Sequential mutations in a minibinder against an alpha/beta hydrolase from Streptomyces scabiei

The site on this hydrolase posed a mixed chemical problem. Its helices presented a largely greasy surface of leucine, alanine and proline, broken by an arginine and a histidine. Beside them lay a strand whose backbone could hydrogen-bond with a partner strand, and near one end of that strand sat a tryptophan and a glutamate. A binder therefore had to cover nonpolar surface, pair with the strand, and still satisfy polar groups.

The target sequence, which may be a single domain of the protein, was: MITPALLAALREAVQPDPLGQPLPAAQTLYPGVRSYCDIEFAAEEGYRPLLLDVHRPAPPGRAGLLVFVHGGGWMRGSRRRHSLPVAEITASGFAVACLDYRLSGEAVFPAQLADVHAGLRWLAARGEDPELDLDMAGVVLWGESAGAHLAALAGL

The starting minibinder, 66 residues long, was: MEELLEFLADLLPFLSPDYTVSVERRDDGRIIIRVRRKDDDEDDEREIHIYPDEDGNLQVIVFLRL

Predicted structure:
Amino acid sequence: MITPALLAALREAVQPDPLGQPLPAAQTLYPGVRSYCDIEFAAEEGYRPLLLDVHRPAPPGRAGLLVFVHGGGWMRGSRRRHSLPVAEITASGFAVACLDYRLSGEAVFPAQLADVHAGLRWLAARGEDPELDLDMAGVVLWGESAGAHLAALAGL
Amino acid sequence: MEELLEFLADLLPFLSPDYTVSVERRDDGRIIIRVRRKDDDEDDEREIHIYPDEDGNLQVIVFLRL
Repeated sequence: MITPALLAALREAVQPDPLGQPLPAAQTLYPGVRSYCDIEFAAEEGYRPLLLDVHRPAPPGRAGLLVFVHGGGWMRGSRRRHSLPVAEITASGFAVACLDYRLSGEAVFPAQLADVHAGLRWLAARGEDPELDLDMAGVVLWGESAGAHLAALAGL
Repeated sequence: MEELLEFLADLLPFLSPDYTVSVERRDDGRIIIRVRRKDDDEDDEREIHIYPDEDGNLQVIVFLRL
């Protein structure tokens, strides 16, 4: 069961030191979009790296941030499993960050929630880097199906 | 409907006297849950917007202050 105390502890968990890594080279995966893919945001001993992708408007300028938490029934999915209209979102001035979390076959709940918090902490620490230039003053968290459950819990 | 029930079960710890919880059902079917710790500033209220789809799955949008 998730308690307020557990949520607070998850929010305050110390991040692994992938915060010092240089960003990957930018890619063009969508028209008008500059993507930074395969960013490691968690590197716990004994776990596979957890990755996130950031898709931002290609033109320079501060972009708002939408964070997407994928679905898949807890047992499937990844940061790449989505039908998001990325080009349209970025044309509206928003970047989209899509993040991984451990699946139910890999770890028991609440590991998934801890992973979402780790991704948010990475973005809070690095989102204003010059290459990303994200507006971290207000972040929109969007979740679908299993990811909707995680997004709601993370926002509490 | 099962996803909503699972989420509501996770809200049980917030039904304590330390929290104010309200639920609003919008005309478009959206459900808004607002959660605030009673000793906090009103600006620290969390809003969870829930969009049940026709298959019973959920889309959730939350506005975070980081």

In the starting model, helix 1 of the binder lay against the target's helices, while binder strand 4 paired with target residues Val139 to Ser145. Below, "the template" means the best design so far, against which each mutant was compared. No binding was measured: both the structures and the outcomes are computed predictions.

(1) Following L64M, the binder was predicted to bind the target more tightly, and the mutant became the new template. Position 64 lies on binder strand 4. Leu64 had touched target Leu120, Val139 and Leu141, and its backbone hydrogen-bonded with Val139. Met64 kept that backbone bond and the contact with Leu141, and reached Gly155 instead of Leu120. Binder Leu66 now covered Leu120. A plausible reason is that the longer, flexible methionine suited this nonpolar patch while leaving the strand pairing intact.

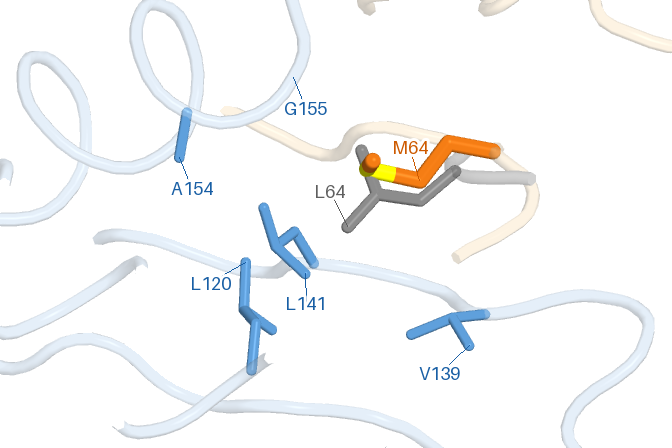
Close-up of L64M with target residues Leu120, Val139, Leu141, Ala154 and Gly155 (old side chain gray, new one orange, target blue). The close-ups each come from a single predicted structure, whose polar contacts are dashed; the text goes by what most predictions agree on, which may be fewer bonds.

(2) Against the template, L11I + Q59R likely lost on binding, and the template was retained. Leu11, on helix 1, had rested against target Leu156; Ile11 made only slight contact with Leu153 and Leu156. On strand 4, Gln59 had hydrogen-bonded to target Trp142 and Glu144. Arg59 instead lay against Trp142 and formed a salt bridge with Glu144. The added charge pairing evidently did not rescue the predicted result, but the two mutations came together, so the loss cannot be assigned to either.

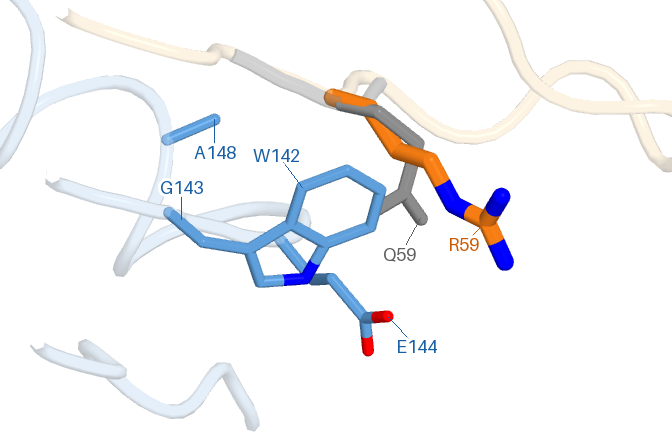
Close-up of Q59R with target residues Trp142, Gly143, Glu144 and Ala148.

(3) F63V likely disfavored complex formation, and it was not carried forward. Phe63, on strand 4, had covered target Val140 with its aromatic ring. Val63 touched Val139 and Val140 only lightly. The probable reason is size: valine is much smaller than phenylalanine and buries less nonpolar surface.

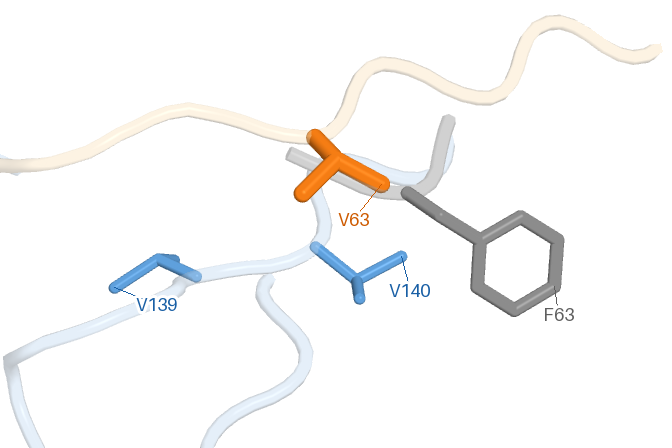
Close-up of F63V with target residues Val139 and Val140.

(4) Following R65I, the binder was predicted to bind the target far less tightly, and the template stayed in place. Arg65 sits in the loop after strand 4, where it had only grazed target Ala137. Ile65 could not be placed reliably in the model. The mutation exchanged a charged side chain for a nonpolar one, but so light a contact does not explain so large a predicted loss.

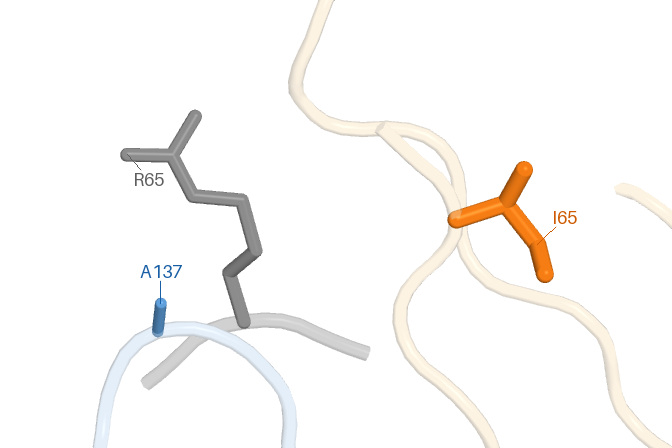
Close-up of R65I, with the mutant laid onto the earlier design's pose, and target residue Ala137.

(5) Against the template, F7M + L66F likely tied on binding, and neither mutation was adopted. On helix 1, Phe7 had covered target His149 and Ala152, whereas Met7 met Leu153. In the C-terminal loop, Leu66 had touched Leu120, Ala124 and Val139; Phe66 kept Val139 and gained a backbone hydrogen bond with Ala137. Around them, binder Leu4 took up contact with His149 and Ala152, while binder Asp10 lost its hydrogen bond to His149. Both replacements were nonpolar, which may be why the predicted change was small, though opposing effects could also have cancelled.

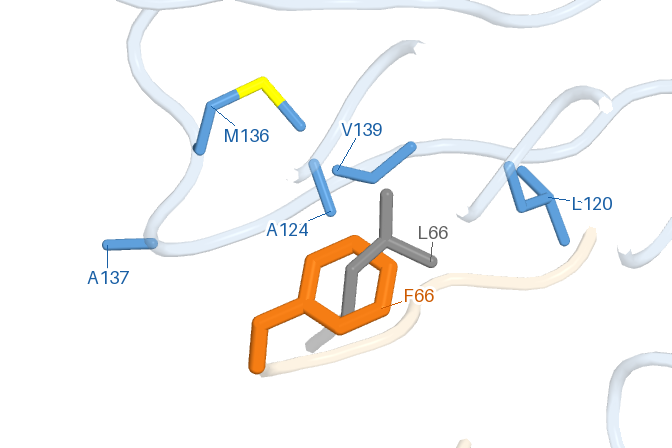
Close-up of L66F with target residues Leu120, Ala124, Met136, Ala137 and Val139.

(6) V35M likely left complex formation unaffected, and the template was kept. Val35, on strand 2, had lain against target Leu156, and Met35 did the same. On helix 1, Leu4 again took over contact with His149 and Ala152 as Phe7 gave it up, and Asp10 lost its hydrogen bond to His149. One nonpolar side chain had replaced another against the same leucine, which fits the predicted tie.

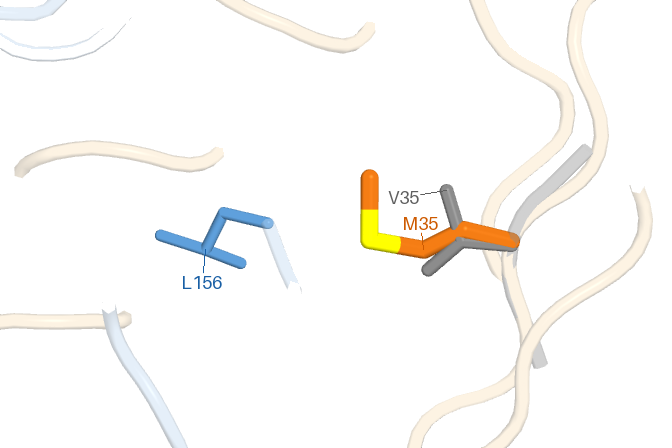
Close-up of V35M, with the old binder laid onto the new pose, and target residue Leu156.

(7) Following Q59Y, the binder was predicted to bind the target less tightly, and the mutation was dropped. Gln59 on strand 4 had hydrogen-bonded to target Trp142 and Glu144. Tyr59 had no dependable position in the model, so its contacts cannot be described. The likely cost was the loss of the glutamine's amide, which the phenol ring did not visibly replace.

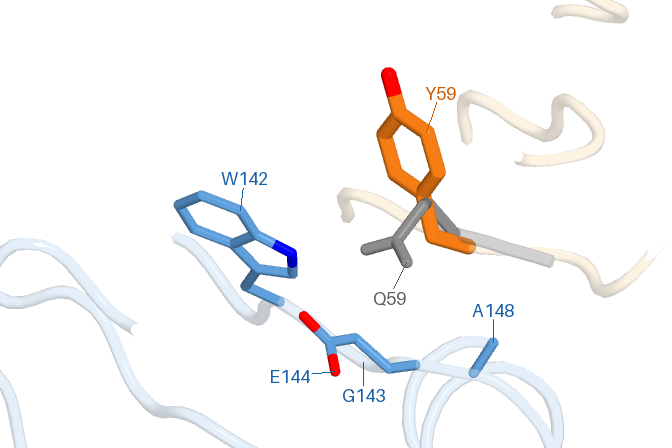
Close-up of Q59Y with target residues Trp142, Gly143, Glu144 and Ala148.

(8) Against the template, V35H likely won on binding, and this mutant became the new template. Val35 had offered target Leu156 only a nonpolar contact. His35 kept that contact, and its side chain added a hydrogen bond to the backbone of Gly155. Helix 1 also shifted its contacts: Leu4 gained His149 and Ala152, Phe7 moved from Ala152 to Ile2, Phe14 left Leu156, and Asp10 lost its hydrogen bond to His149. The new polar contact is the likeliest source of the predicted gain, since V35M, which lacked it, only tied.

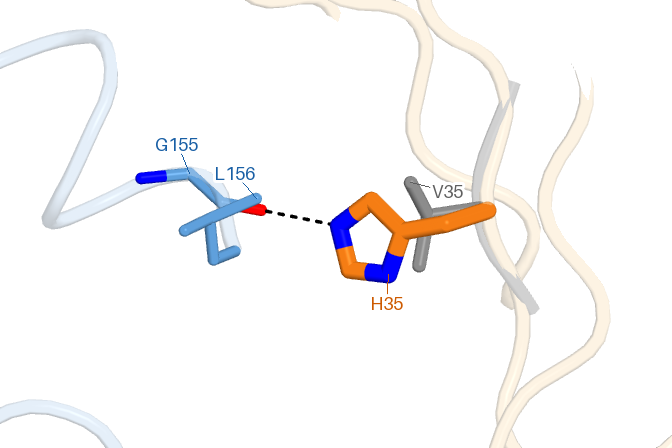
Close-up of V35H, with the old binder laid onto the new pose, and target residues Gly155 and Leu156.

(9) L66Y likely disfavored complex formation, and the template was retained. Leu66 had touched target Leu120, Met136 and Val139, with a backbone hydrogen bond to Met136. Tyr66 still met Leu120 and Val139 and added Ala124, but the backbone bond was gone, and neighboring Arg65 lost its contact with Ala137. The lost hydrogen bond may account for the predicted decline.

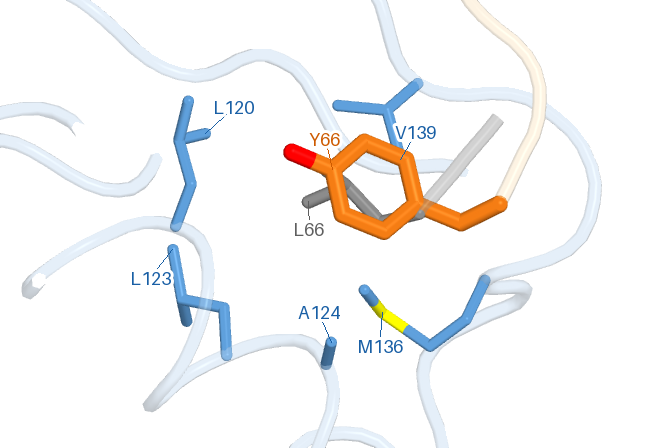
Close-up of L66Y with target residues Leu120, Leu123, Ala124, Met136 and Val139.

(10) Following Q59N, the binder was predicted to bind the target less tightly, and the mutation was not kept. Asn59 retained the hydrogen bond to target Trp142 that Gln59 had made, but lost both the hydrogen bond and the contact with Glu144. Asparagine carries the same amide on a shorter side chain, so insufficient reach is the probable reason.

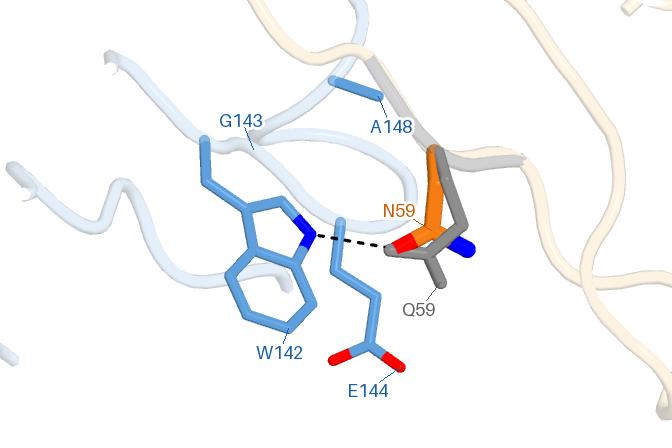
Close-up of Q59N with target residues Trp142, Gly143, Glu144 and Ala148.

(11) Against the template, Q59T likely lost on binding, and the template was unchanged. In place of the hydrogen bonds from Gln59 to target Trp142 and Glu144, Thr59 made only faint contact with Trp142, Gly143, Glu144 and Ala148. Threonine is polar but short, and it probably could not fill the glutamine's role.

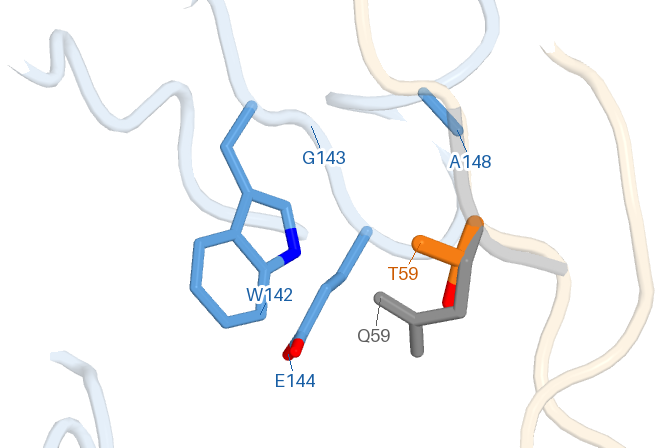
Close-up of Q59T with target residues Trp142, Gly143, Glu144 and Ala148.

(12) H35Y + I61L likely disfavored complex formation, and neither mutation was carried forward. Tyr35 kept the side-chain hydrogen bond to the backbone of target Gly155, added one to the backbone of Leu156, and stayed against Leu156. Leu61, on strand 4, held the contact with Trp142 that Ile61 had made and added Val140. Elsewhere, binder Arg46 lost its hydrogen bond to the backbone of Ala154, Ile48 left Gly155, and Met64 left Val139. These neighboring losses may have outweighed the local gains, but the pair does not show which mutation was responsible.

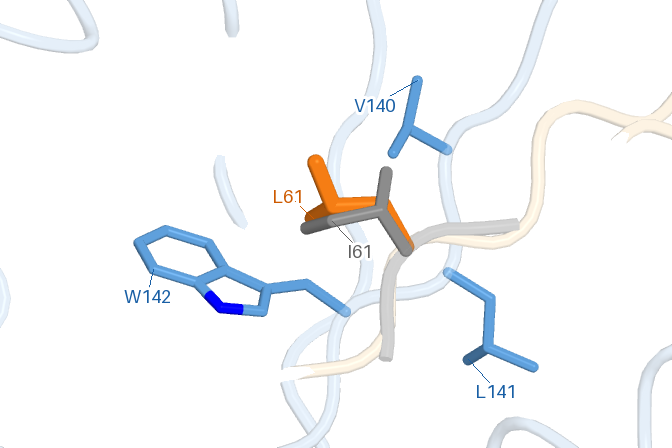
Close-up of I61L with target residues Val140, Leu141 and Trp142.

(13) Following L11S + Q59M, the binder was predicted to bind the target far less tightly, and the template stayed. Leu11 had covered target Ile2 and Leu10, whereas Ser11 held no lasting contact with the target. Met59 touched Trp142 and Glu144 but made neither of the glutamine's hydrogen bonds. A small polar residue had replaced a greasy one on the helix, and a nonpolar residue had replaced a polar one on the strand. Both exchanges plausibly hurt, but their shares cannot be separated.

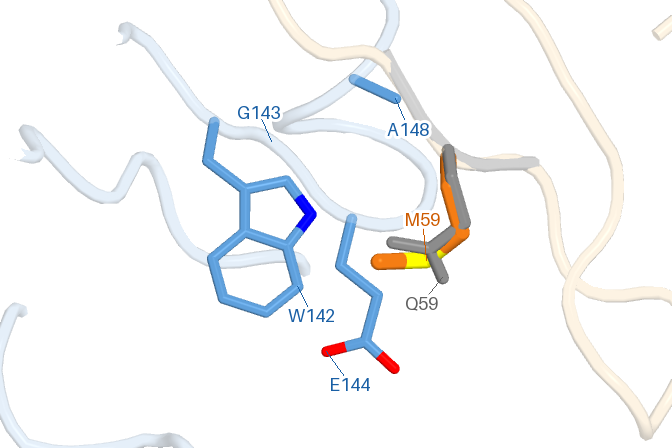
Close-up of Q59M with target residues Trp142, Gly143, Glu144 and Ala148.

(14) Against the template, F7I + F14E likely won on binding, and both mutations entered the new template. Both positions lie on helix 1. Phe7 had covered target Ile2, Leu6 and Leu153; Ile7 brushed only Ile2 and Leu153. Phe14 had met Ile2 and Leu7, while Glu14 lay against Pro4. The contacts became sparser, so they do not explain the predicted gain, and no mutant separated the two changes.

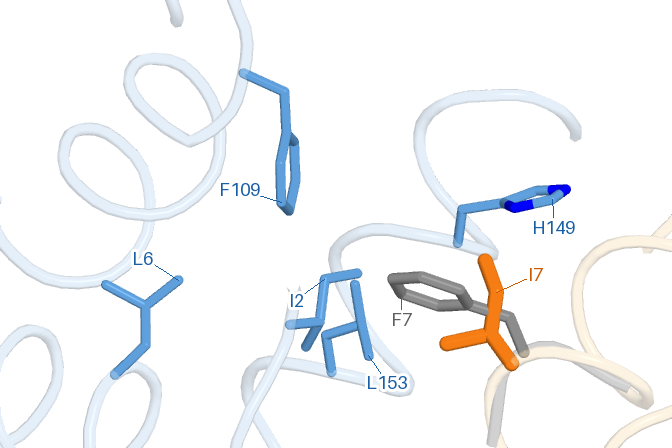
Close-up of F7I with target residues Ile2, Leu6, Phe109, His149 and Leu153.

(15) Q59E likely disfavored complex formation, and the template was kept. Gln59 had hydrogen-bonded to target Trp142 and Glu144. Glu59 still touched Trp142, but it brought a negative charge close to the negative Glu144 and made neither hydrogen bond. Repulsion between like charges, together with the lost hydrogen bonds, is the probable reason.

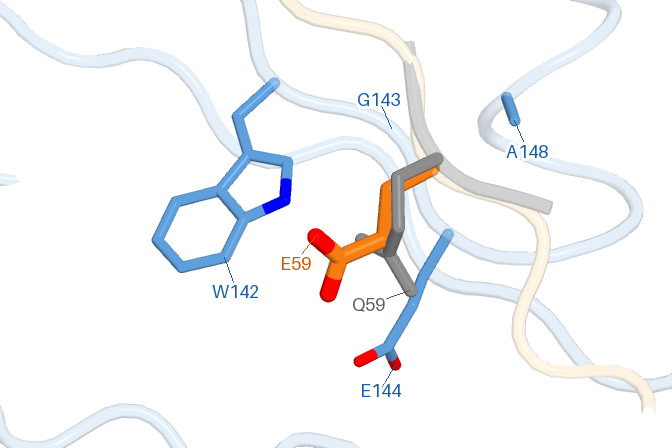
Close-up of Q59E with target residues Trp142, Gly143, Glu144 and Ala148.

(16) Following R46F + L58F, the binder was predicted to bind the target far less tightly, and neither mutation was retained. On strand 3, the Arg46 side chain had hydrogen-bonded to the backbone of target Ala154 and Gly155. On strand 4, the Leu58 backbone had hydrogen-bonded with Ser145, and its side chain had covered Ala148. Neither new phenylalanine could be placed with confidence. Phenylalanine cannot replace arginine's side-chain hydrogen bonds, which may have contributed, but the two effects remain entangled.

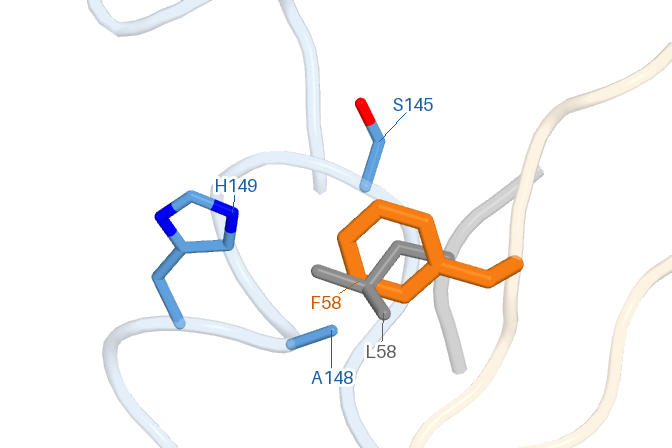
Close-up of L58F with target residues Ser145, Ala148 and His149.

(17) Against the template, L11Y likely lost on binding, and the template stood. Leu11 had covered target Ile2, Thr3, Leu7 and Leu156. Tyr11 kept all of these except Ile2 and added Pro4. The contacts alone hardly explain the predicted loss; the tyrosine's greater bulk and its polar hydroxyl may have suited this greasy spot less well.

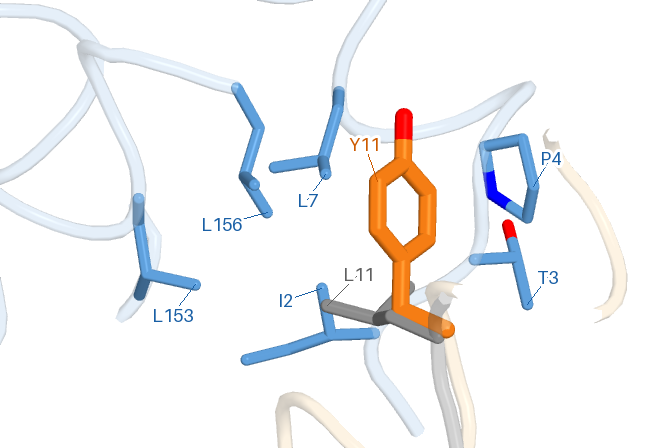
Close-up of L11Y with target residues Ile2, Thr3, Pro4, Leu7, Leu153 and Leu156.

The best design overall was therefore the mutant from paragraph 14, carrying L64M, V35H, F7I and F14E. It was predicted to bind far better than the starting design, with a confidently modelled interface. Its sequence was: MEELLEILADLLPELSPDYTVSVERRDDGRIIIRHRRKDDDEDDEREIHIYPDEDGNLQVIVFMRL

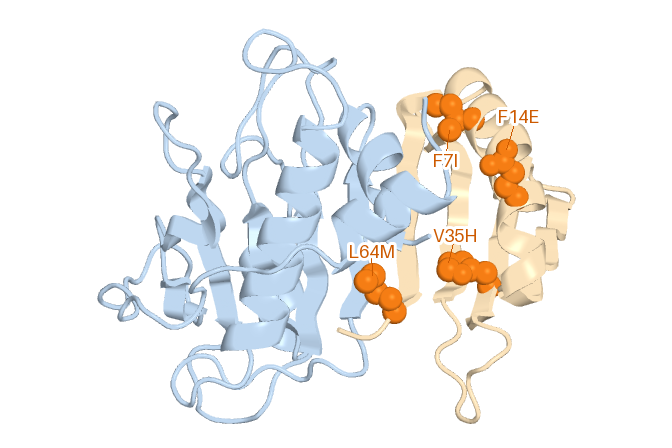
The whole final complex, with the target pale blue, the binder pale orange, and the side chains that differ from the start shown as orange spheres.

Taken together, the predictions favored a binder that paired strand 4 with the target strand from Val139 to Ser145 and covered the neighboring helices with nonpolar side chains. Position 59 gave the most consistent lesson. Glutamine, hydrogen-bonded to Trp142 and Glu144, was never bettered: asparagine, threonine, tyrosine and glutamate each did worse alone, and arginine and methionine did worse alongside changes at position 11. Shorter side chains and added negative charge are best avoided there.

Position 35 favored a side chain that could both touch Leu156 and hydrogen-bond to the backbone of Gly155. Histidine did so with a predicted gain; tyrosine made similar contacts but was tested only in a losing pair. At position 11, leucine was preferred to tyrosine, and the losing pairs with isoleucine and serine agreed with that without proving it. Position 64 favored methionine over leucine, and position 63 favored a large aromatic over valine. At position 66, leucine was preferred to tyrosine, while phenylalanine tied in a pair.

Arginine was best kept at position 65, although the contacts did not show why. Keeping Arg46 and Leu58 was also the safer choice, since replacing both with phenylalanine carried a large predicted cost. On helix 1, isoleucine at position 7 and glutamate at position 14 were favored as a pair, a reminder that more greasy contact was not always predicted to be better.